# Reading the interface between a minibinder and a YbjN domain protein

Target, a YbjN domain-containing protein from Butyricicoccus: MLSREKLEAYLEKEDIEYHLDEEDPDRILVVFQTKALSNVSLDITILNSRTVLFLSRLPLSVPPEHRAAVCEYITRVNYGVVLGGFEMNLDEGDVNYKIVGALGRENEIDREAFCRLLYLGNSMLDKYAPGILAILYGGKTAAEAYQSFTKSNN

Starting design, a 74-residue minibinder: QKETITSAEAAFIVKTLLRVAKIEAEADGEDENDVLKRLARSVIKQFKEYVDPDDPNAKKVIKILKRILKELSQ

Backbone model:
Amino acid sequence: MLSREKLEAYLEKEDIEYHLDEEDPDRILVVFQTKALSNVSLDITILNSRTVLFLSRLPLSVPPEHRAAVCEYITRVNYGVVLGGFEMNLDEGDVNYKIVGALGRENEIDREAFCRLLYLGNSMLDKYAPGILAILYGGKTAAEAYQSFTKSNN
Amino acid sequence: QKETITSAEAAFIVKTLLRVAKIEAEADGEDENDVLKRLARSVIKQFKEYVDPDDPNAKKVIKILKRILKELSQ
């Protein structure tokens, strides 16, 4: 059965520090250190008995003049993504990687499945978030940033 | 309008900018230090245009980037 206590137990087995949101105890807040990024935050939210949300948050607000280019960049990246995806709040400039776990009738997520989702979003931010800085500060178009930051993985 | 940045955003920019310079230099066949100088100048310029000049996190970022520019100019 999907429960906050089960997800907490999984995080504790992974030796991951977390906090519960004061206003919503079904929202679990995690802060990671990655190779490329400092302090990437992850919100894990039980939306209902069959739905868990993993939202990996970039610590950046994209300025209005760059939102169209970043939107194109993440659209190019998303086309090759199988699980989850980047999203941007065009009114505020927030960029996230969102994964939704839709559970069946048993309302279960095992630890291995949980851990795959737990690390995926931060891995995707680590890989592709530098391309956002190339657009903001490096004068790159979305296409140029996409090519530069996808080639290094072949 | 004046903007502020968080300490998390400041750390992200400083830590990530070096990696961006390396990747762009390799992709474009350029010297990594030349790319890093251009990136640092771009951040400083945009912070002066869009961020509150009294924001403590922005001041820290600008200070770090100016040191990098000085060291790379020697």

The binder's first helix lay across the target loops bearing Ala36, Leu37 and Leu58 to Leu60, then passed the helical residues Pro130, Leu133 and Ala134 to reach Lys140, Ser148 and Phe149. Its second helix gathered around target Tyr137 and extended to Glu65.

All structures and binding outcomes here were computed, and none was measured. Every substitution is in the binder, and each candidate was built on the running best and compared with it.

## Candidate 1: Phe12Asn

Phe12, on the first helix, sat among target Leu37, Leu58, Pro59, Leu60, Ala129 and Leu133. With Asn there, predicted affinity was far lower. Asn12 hydrogen-bonded to the backbone of target Ser38 and still met Leu37 and Pro59, but lost the rest. Even with new hydrogen bonds from binder Glu9 and Lys15, a small amide probably could not replace a ring in so hydrophobic a patch.

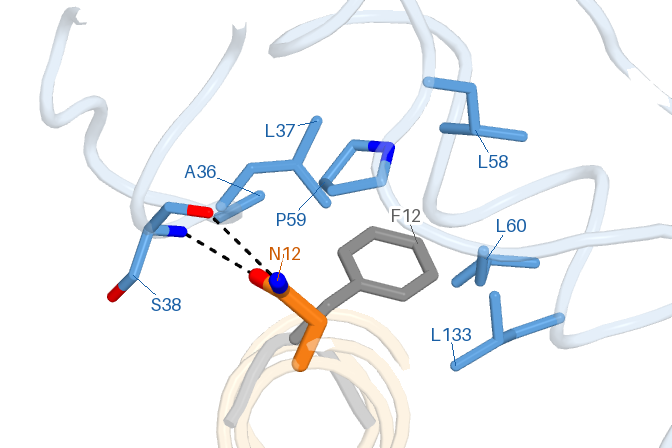
Phe12Asn, with the old side chain gray, the new one orange, and target residues including Leu37, Pro59 and Leu133 blue. Dashes in these pictures mark polar contacts in a single prediction; the text follows the consensus of the predictions, so the two can differ.

## Candidate 2: Val20Phe

Val20, further along that helix, rested against target Pro130 and Ala134. The candidate was a much poorer predicted binder. It could not be placed reliably on the target, so its contacts are unknown, but the ring may have been too large to fit against the target helix.

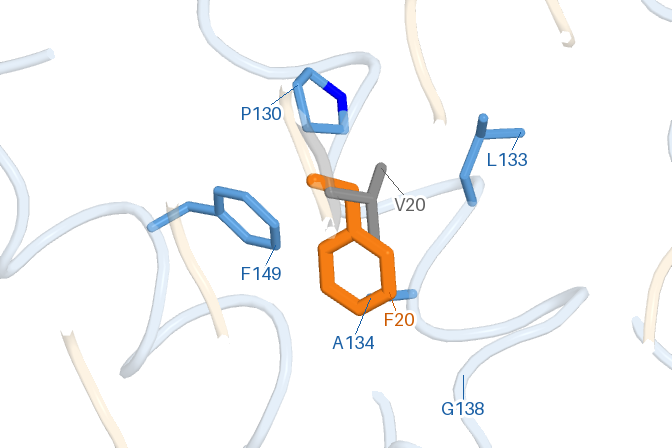
Val20Phe near target Pro130, Leu133, Ala134 and Phe149.

## Candidate 3: Ser42Gln

Ser42, on the second helix, touched target Tyr137 and hydrogen-bonded to its backbone. Predicted affinity came out lower. Gln42 kept the contact without the hydrogen bond, suggesting that the short serine held its polar group at a more suitable distance.

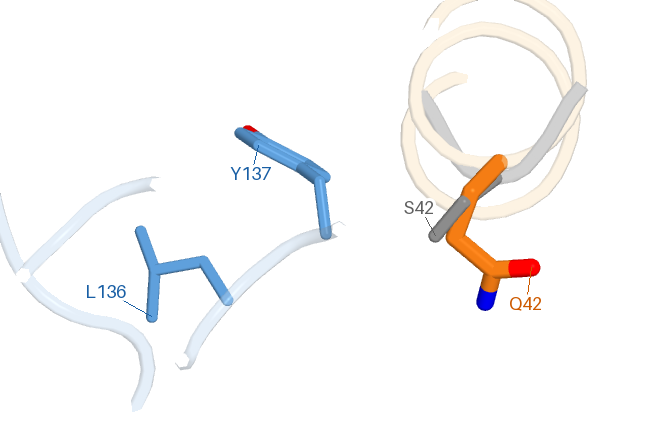
Ser42Gln beside target Leu136 and Tyr137.

## Candidate 4: Phe12Ala, Lys15Tyr and Glu24Asp

Phe12 occupied the leucine-rich patch, Lys15 touched target Ala36 and Leu37 and bonded to the Thr34 backbone, and Glu24 lay against target Lys140. This was a far poorer predicted binder, with no dependable binding geometry. Losing the ring was a plausible cause, given candidate 1, though the substitutions could not be separated.

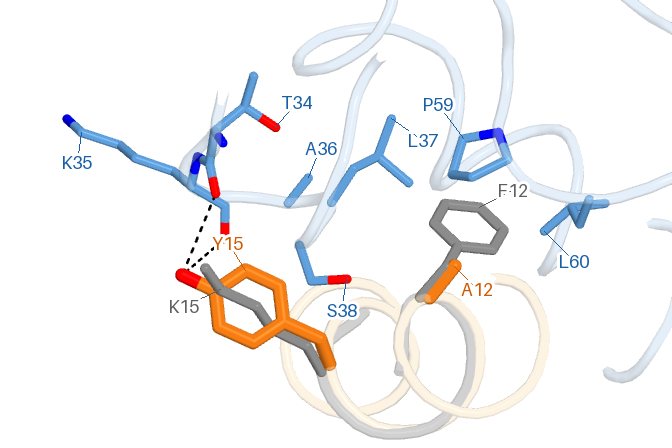
Phe12Ala and Lys15Tyr with target Thr34 to Ser38, Pro59 and Leu60.

## Candidate 5: Ile23Thr and Tyr50His

Ile23 contacted target Ser148 and Phe149, while Tyr50, on the second helix, hydrogen-bonded to target Glu65. Predicted affinity was higher, and this became the running best. Thr23 kept the same partners and His50 only grazed Glu65. The contacts did not explain the gain, although the bond to Glu65 appeared dispensable.

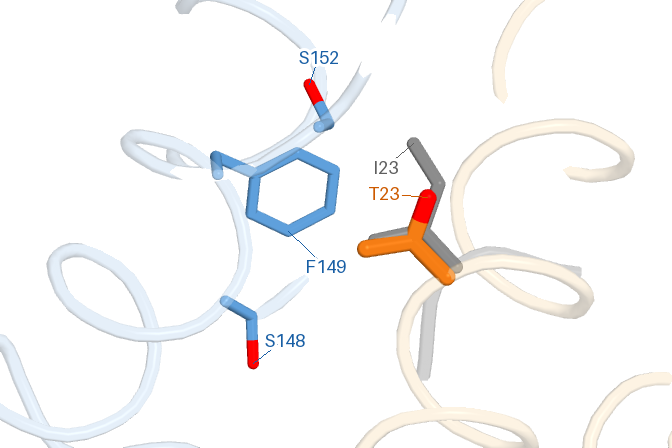
Ile23Thr facing target Ser148, Phe149 and Ser152.

## Candidate 6: Lys15Ala and Thr23Ser

In the running best, Lys15 leaned on target Leu37, and Thr23 on Ser148 and Phe149. Shortening both gave a poorer predicted binder. Ala15 hardly reached the target, while Ser23 still touched Phe149 and bonded to the Ser148 backbone. Lost nonpolar surface at either position may have outweighed that bond.

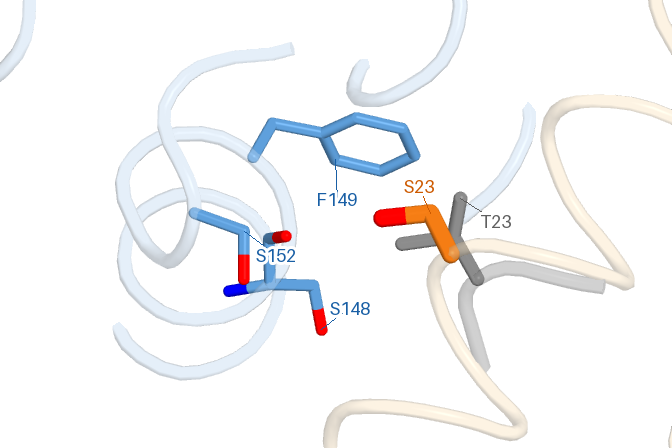
Thr23Ser with target Ser148, Phe149 and Ser152.

## Candidate 7: Glu24Lys

Glu24 lay against target Lys140. After the charge reversal, predicted affinity was much lower. Lys24 gained a hydrogen bond to the backbone of target Gly138, but brought its positive charge close to Lys140. Repulsion was the likely cost.

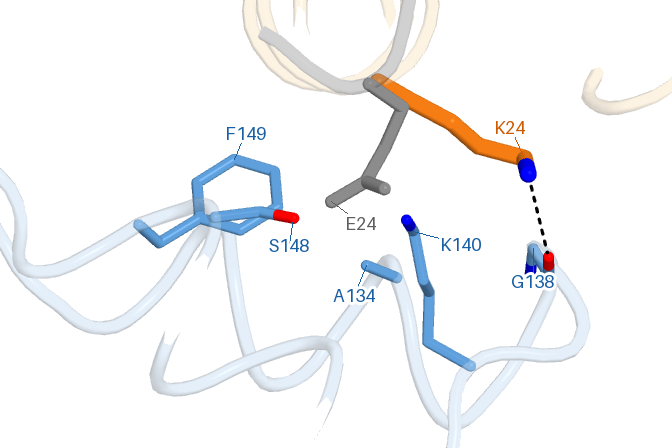
Glu24Lys near target Gly138, Lys140 and Phe149.

## Candidate 8: Thr16Gln, Gln46Ser and Pro56Glu

Thr16 touched target Pro130 and Leu133. Gln46 contacted target Tyr137 and bonded to the Leu136 backbone, and Pro56, on the third helix, had no lasting target contact. Predicted affinity was about the same, so the running best stayed.

Gln16 turned to target Ala36 and Leu37, bonding to the Ala36 backbone. Ser46 retained only Tyr137, Glu56 stayed off the interface, and binder Phe12 lost target Pro59. Gains and losses may have cancelled, or each may have been small.

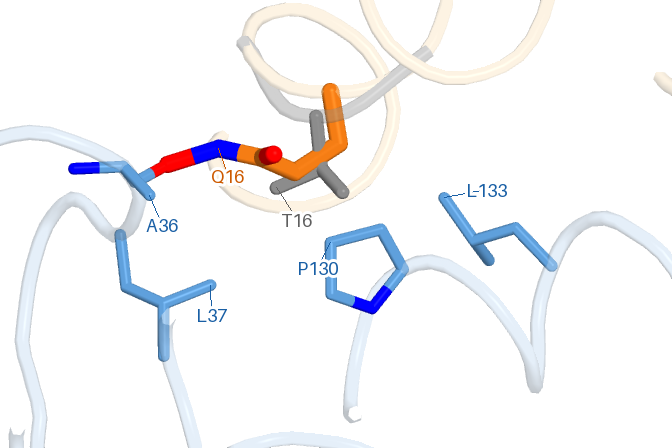
Thr16Gln among target Ala36, Leu37, Pro130 and Leu133.

## Candidate 9: Ile13Lys and Glu24Val

Ile13 brushed target Leu133 and Tyr137, and Glu24 met Lys140. The pair made a poorer predicted binder. Lys13 hydrogen-bonded to Tyr137, and Val24 still touched Lys140. A charge beside a largely nonpolar surface may have been costly, or valine may have given up the acid's attraction to Lys140 without adding contacts.

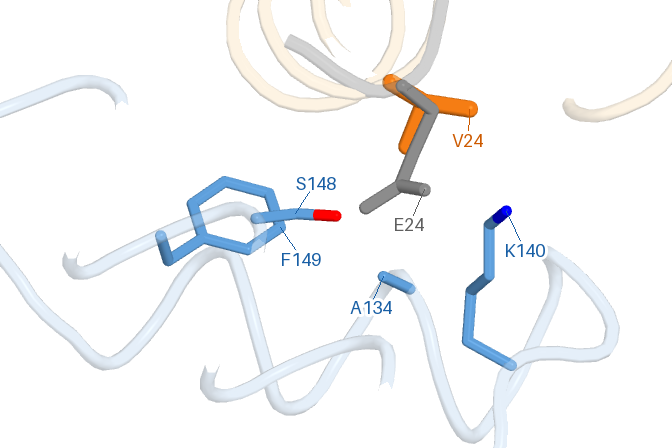
Glu24Val with target Ala134, Lys140 and Phe149.

## Candidate 10: Glu9Ile, Ile13Val and Val43Ile

Glu9 lay along target Pro59 and Leu60, Ile13 skimmed Leu133 and Tyr137, and Val43 pressed on Tyr137. Predicted affinity was far lower. Val13 and Ile43 kept their partners, but Ile9 lost Pro59, and binder Phe12 lost target Leu58 and Pro59. Together the substitutions may have unseated the ring from that loop.

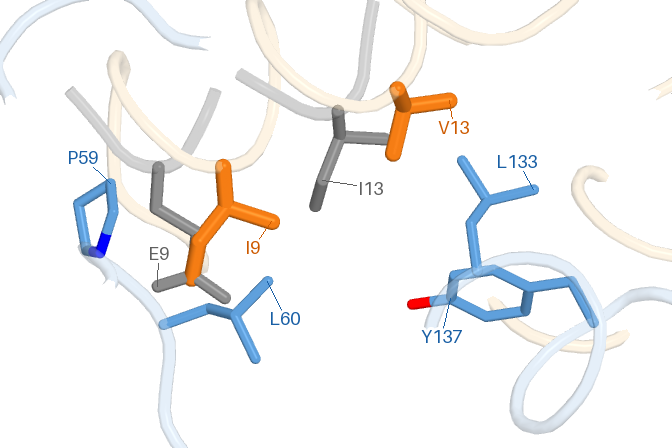
Glu9Ile and Ile13Val with target Pro59, Leu60, Leu133 and Tyr137.

## Candidate 11: Gln46Val

Gln46 bonded to the backbone of target Leu136 and touched Tyr137. Valine left predicted affinity essentially unchanged and was not carried forward. It kept the Tyr137 contact, and since its side chain cannot hydrogen-bond, the glutamine's bond probably contributed little overall.

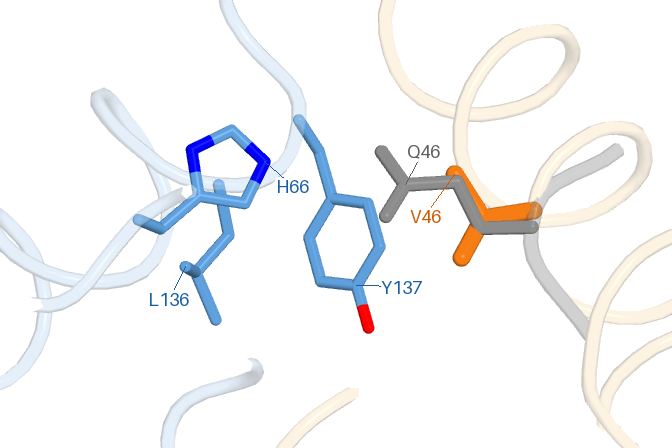
Gln46Val near target His66, Leu136 and Tyr137.

## Candidate 12: Ile13Met, Val20Phe and Phe47Tyr

Ile13 lightly touched target Leu133 and Tyr137, Val20 sat against Pro130, Leu133 and Ala134, and Phe47 just reached Tyr137. The result was a much poorer predicted binder whose position on the target was uncertain. Val20Phe had done the same alone, making it the likeliest cause.

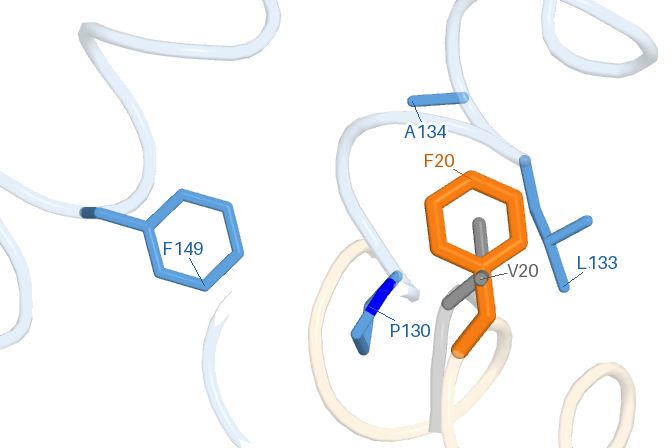
Val20Phe alongside target Pro130, Leu133, Ala134 and Phe149.

## Candidate 13: Arg19Thr

In the running best, Arg19 on the first helix hydrogen-bonded to the backbone of target Asp126. Predicted affinity was higher with threonine, which was carried forward.

Thr19 gave up that bond and settled against target Ala36 and Pro130. Binder Ala8 also gained target Asn39, while Phe12 lost target Ala129. A compact side chain probably suited these small nonpolar neighbors better than a long, flexible, charged one.

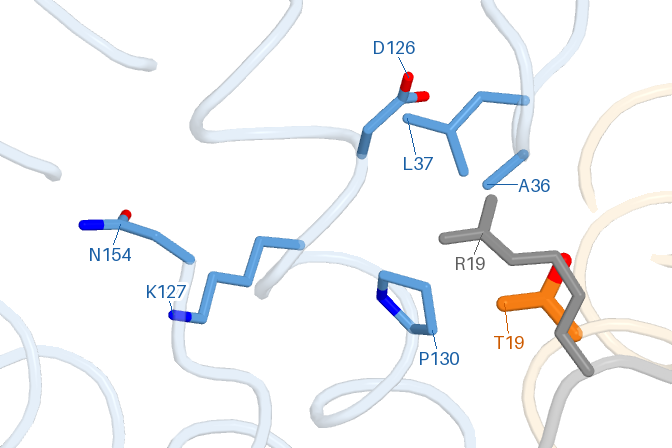
Arg19Thr with target Ala36, Asp126 and Pro130.

## Candidate 14: Glu26Tyr

Glu26, on the first helix, made no persistent target contact. The tyrosine variant was a poorer predicted binder. Tyr26 made none either, but binder Glu9 lost target Pro59 and Thr19 lost target Ala36. The effect seemed indirect, and its cause was unclear.

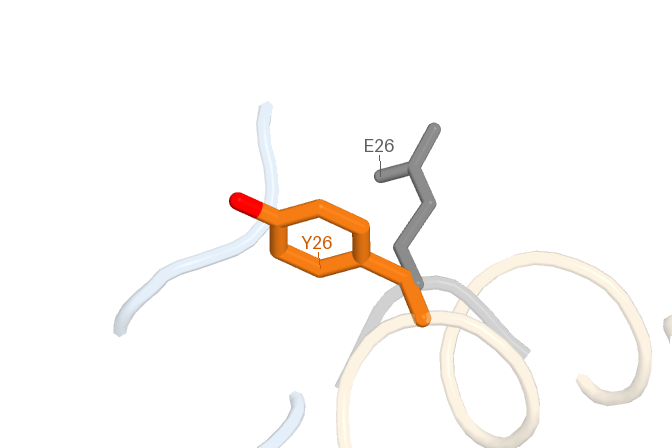
Glu26Tyr, with no target residue near enough to be drawn.

## Candidate 15: Ala11Glu and Gln46His

Ala11 made glancing contact with target Ser38 and Asn39, and Gln46 engaged Tyr137 and the Leu136 backbone. Predicted affinity hardly moved, and the running best was retained. Glu11 hydrogen-bonded to target Asn39, while His46 kept Tyr137 without the backbone bond. Position 46 again looked tolerant, and the new bond brought no evident benefit.

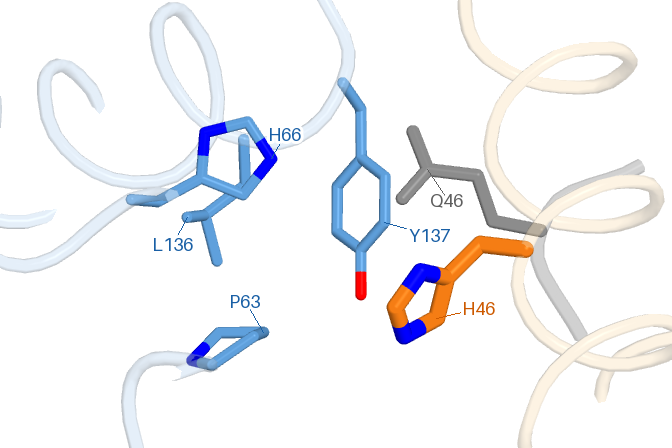
Gln46His near target His66, Leu136 and Tyr137.

## Candidate 16: Ala8Leu and Val20Trp

Ala8 touched target Asn39, and Val20 touched Pro130 and Ala134. With both enlarged, predicted affinity was much lower.

Leu8 stayed on Asn39. Trp20 left Pro130 and spread over target Leu133, Ala134, Tyr137, Gly138 and Phe149. Binder Thr23 and Ala27 lost target Ser148, and Glu24 lost target Lys140. The bulky ring may have wedged that end of the helix away, consistent with the poor results for Phe20.

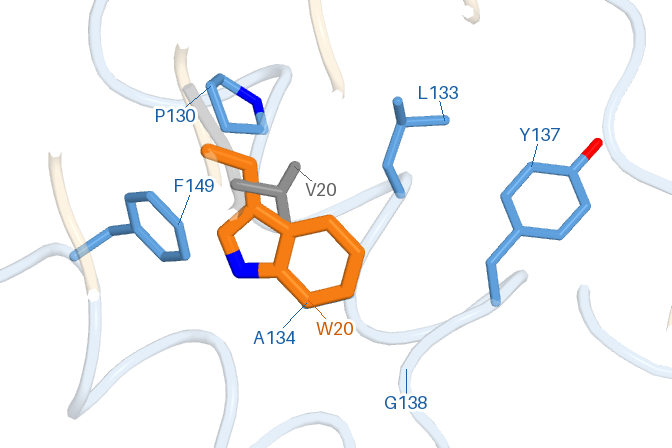
Val20Trp among target Pro130, Leu133, Ala134, Tyr137 and Phe149.

## Candidate 17: Thr23Val, Glu24Leu and Lys60Glu

Thr23 contacted target Ser148 and Phe149, Glu24 contacted Lys140, and binder Lys60, on the third helix, had no regular target partner. This was a better predicted binder and became the running best.

Val23 added target Ser152, and Leu24 reached Ala134 and Phe149 while keeping Lys140. Glu60 remained away from the interface. Broader nonpolar contact around Phe149 was a likely reason, as leucine reached residues that Val24 had not, but no substitution was isolated.

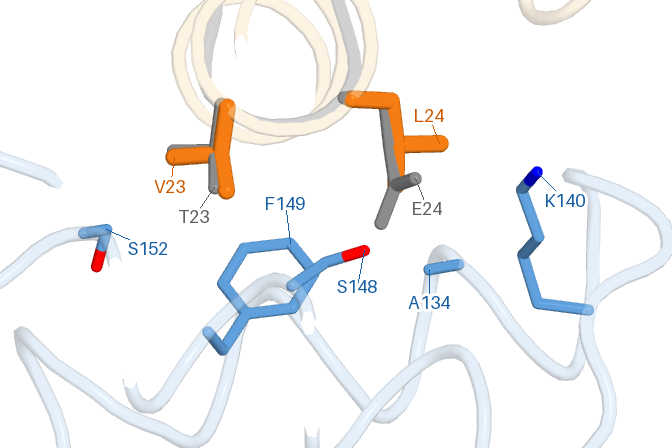
Glu24Leu and Thr23Val with target Ala134, Lys140, Ser148, Phe149 and Ser152.

## The final design

Candidate 17 was the best overall: QKETITSAEAAFIVKTLLTVAKVLAEADGEDENDVLKRLARSVIKQFKEHVDPDDPNAKEVIKILKRILKELSQ

It differed from the start by Arg19Thr, Ile23Val, Glu24Leu, Tyr50His and Lys60Glu. Its predicted affinity was far higher, and its interface was modelled with confidence.

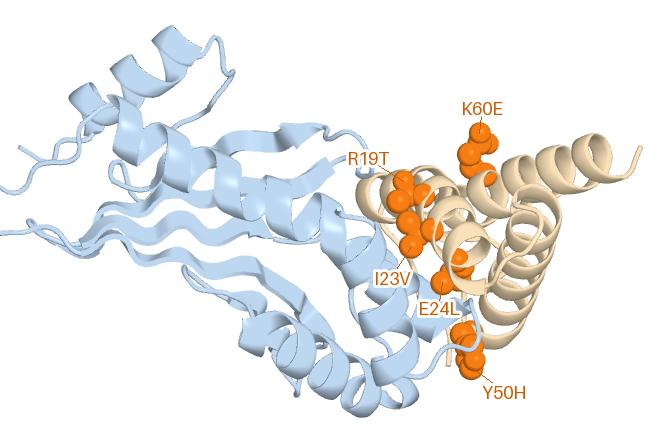
The final complex, with the target pale blue, the binder pale orange, and side chains that differ from the start as orange spheres.

## What this target wants from a binder

The predictions favored nonpolar side chains of fitting size along the first helix. They supported a large hydrophobic residue, Phe, at binder position 12, among target Leu37, Leu58, Pro59, Leu60 and Leu133. Compact residues suited the area around target Pro130, with Thr at 19 and Val at 20. Val23 and Leu24 were favored near target Phe149, though only as part of a combined change. Binder Lys15 along the target's Thr34 to Ser38 loop and Asp28, salt-bridged to target Lys140, persisted but were never tested alone.

On the second helix, Leu39, Ser42, Val43 and Gln46 surrounded target Tyr137. Serine, with its backbone hydrogen bond, was preferred to glutamine at 42, whereas 46 tolerated several side chains.

The predictions argued against shrinking Phe12, placing an aromatic ring at 20, or putting a positive charge at 24 beside target Lys140. New hydrogen bonds did not make up for lost hydrophobic contact or a nearby like charge.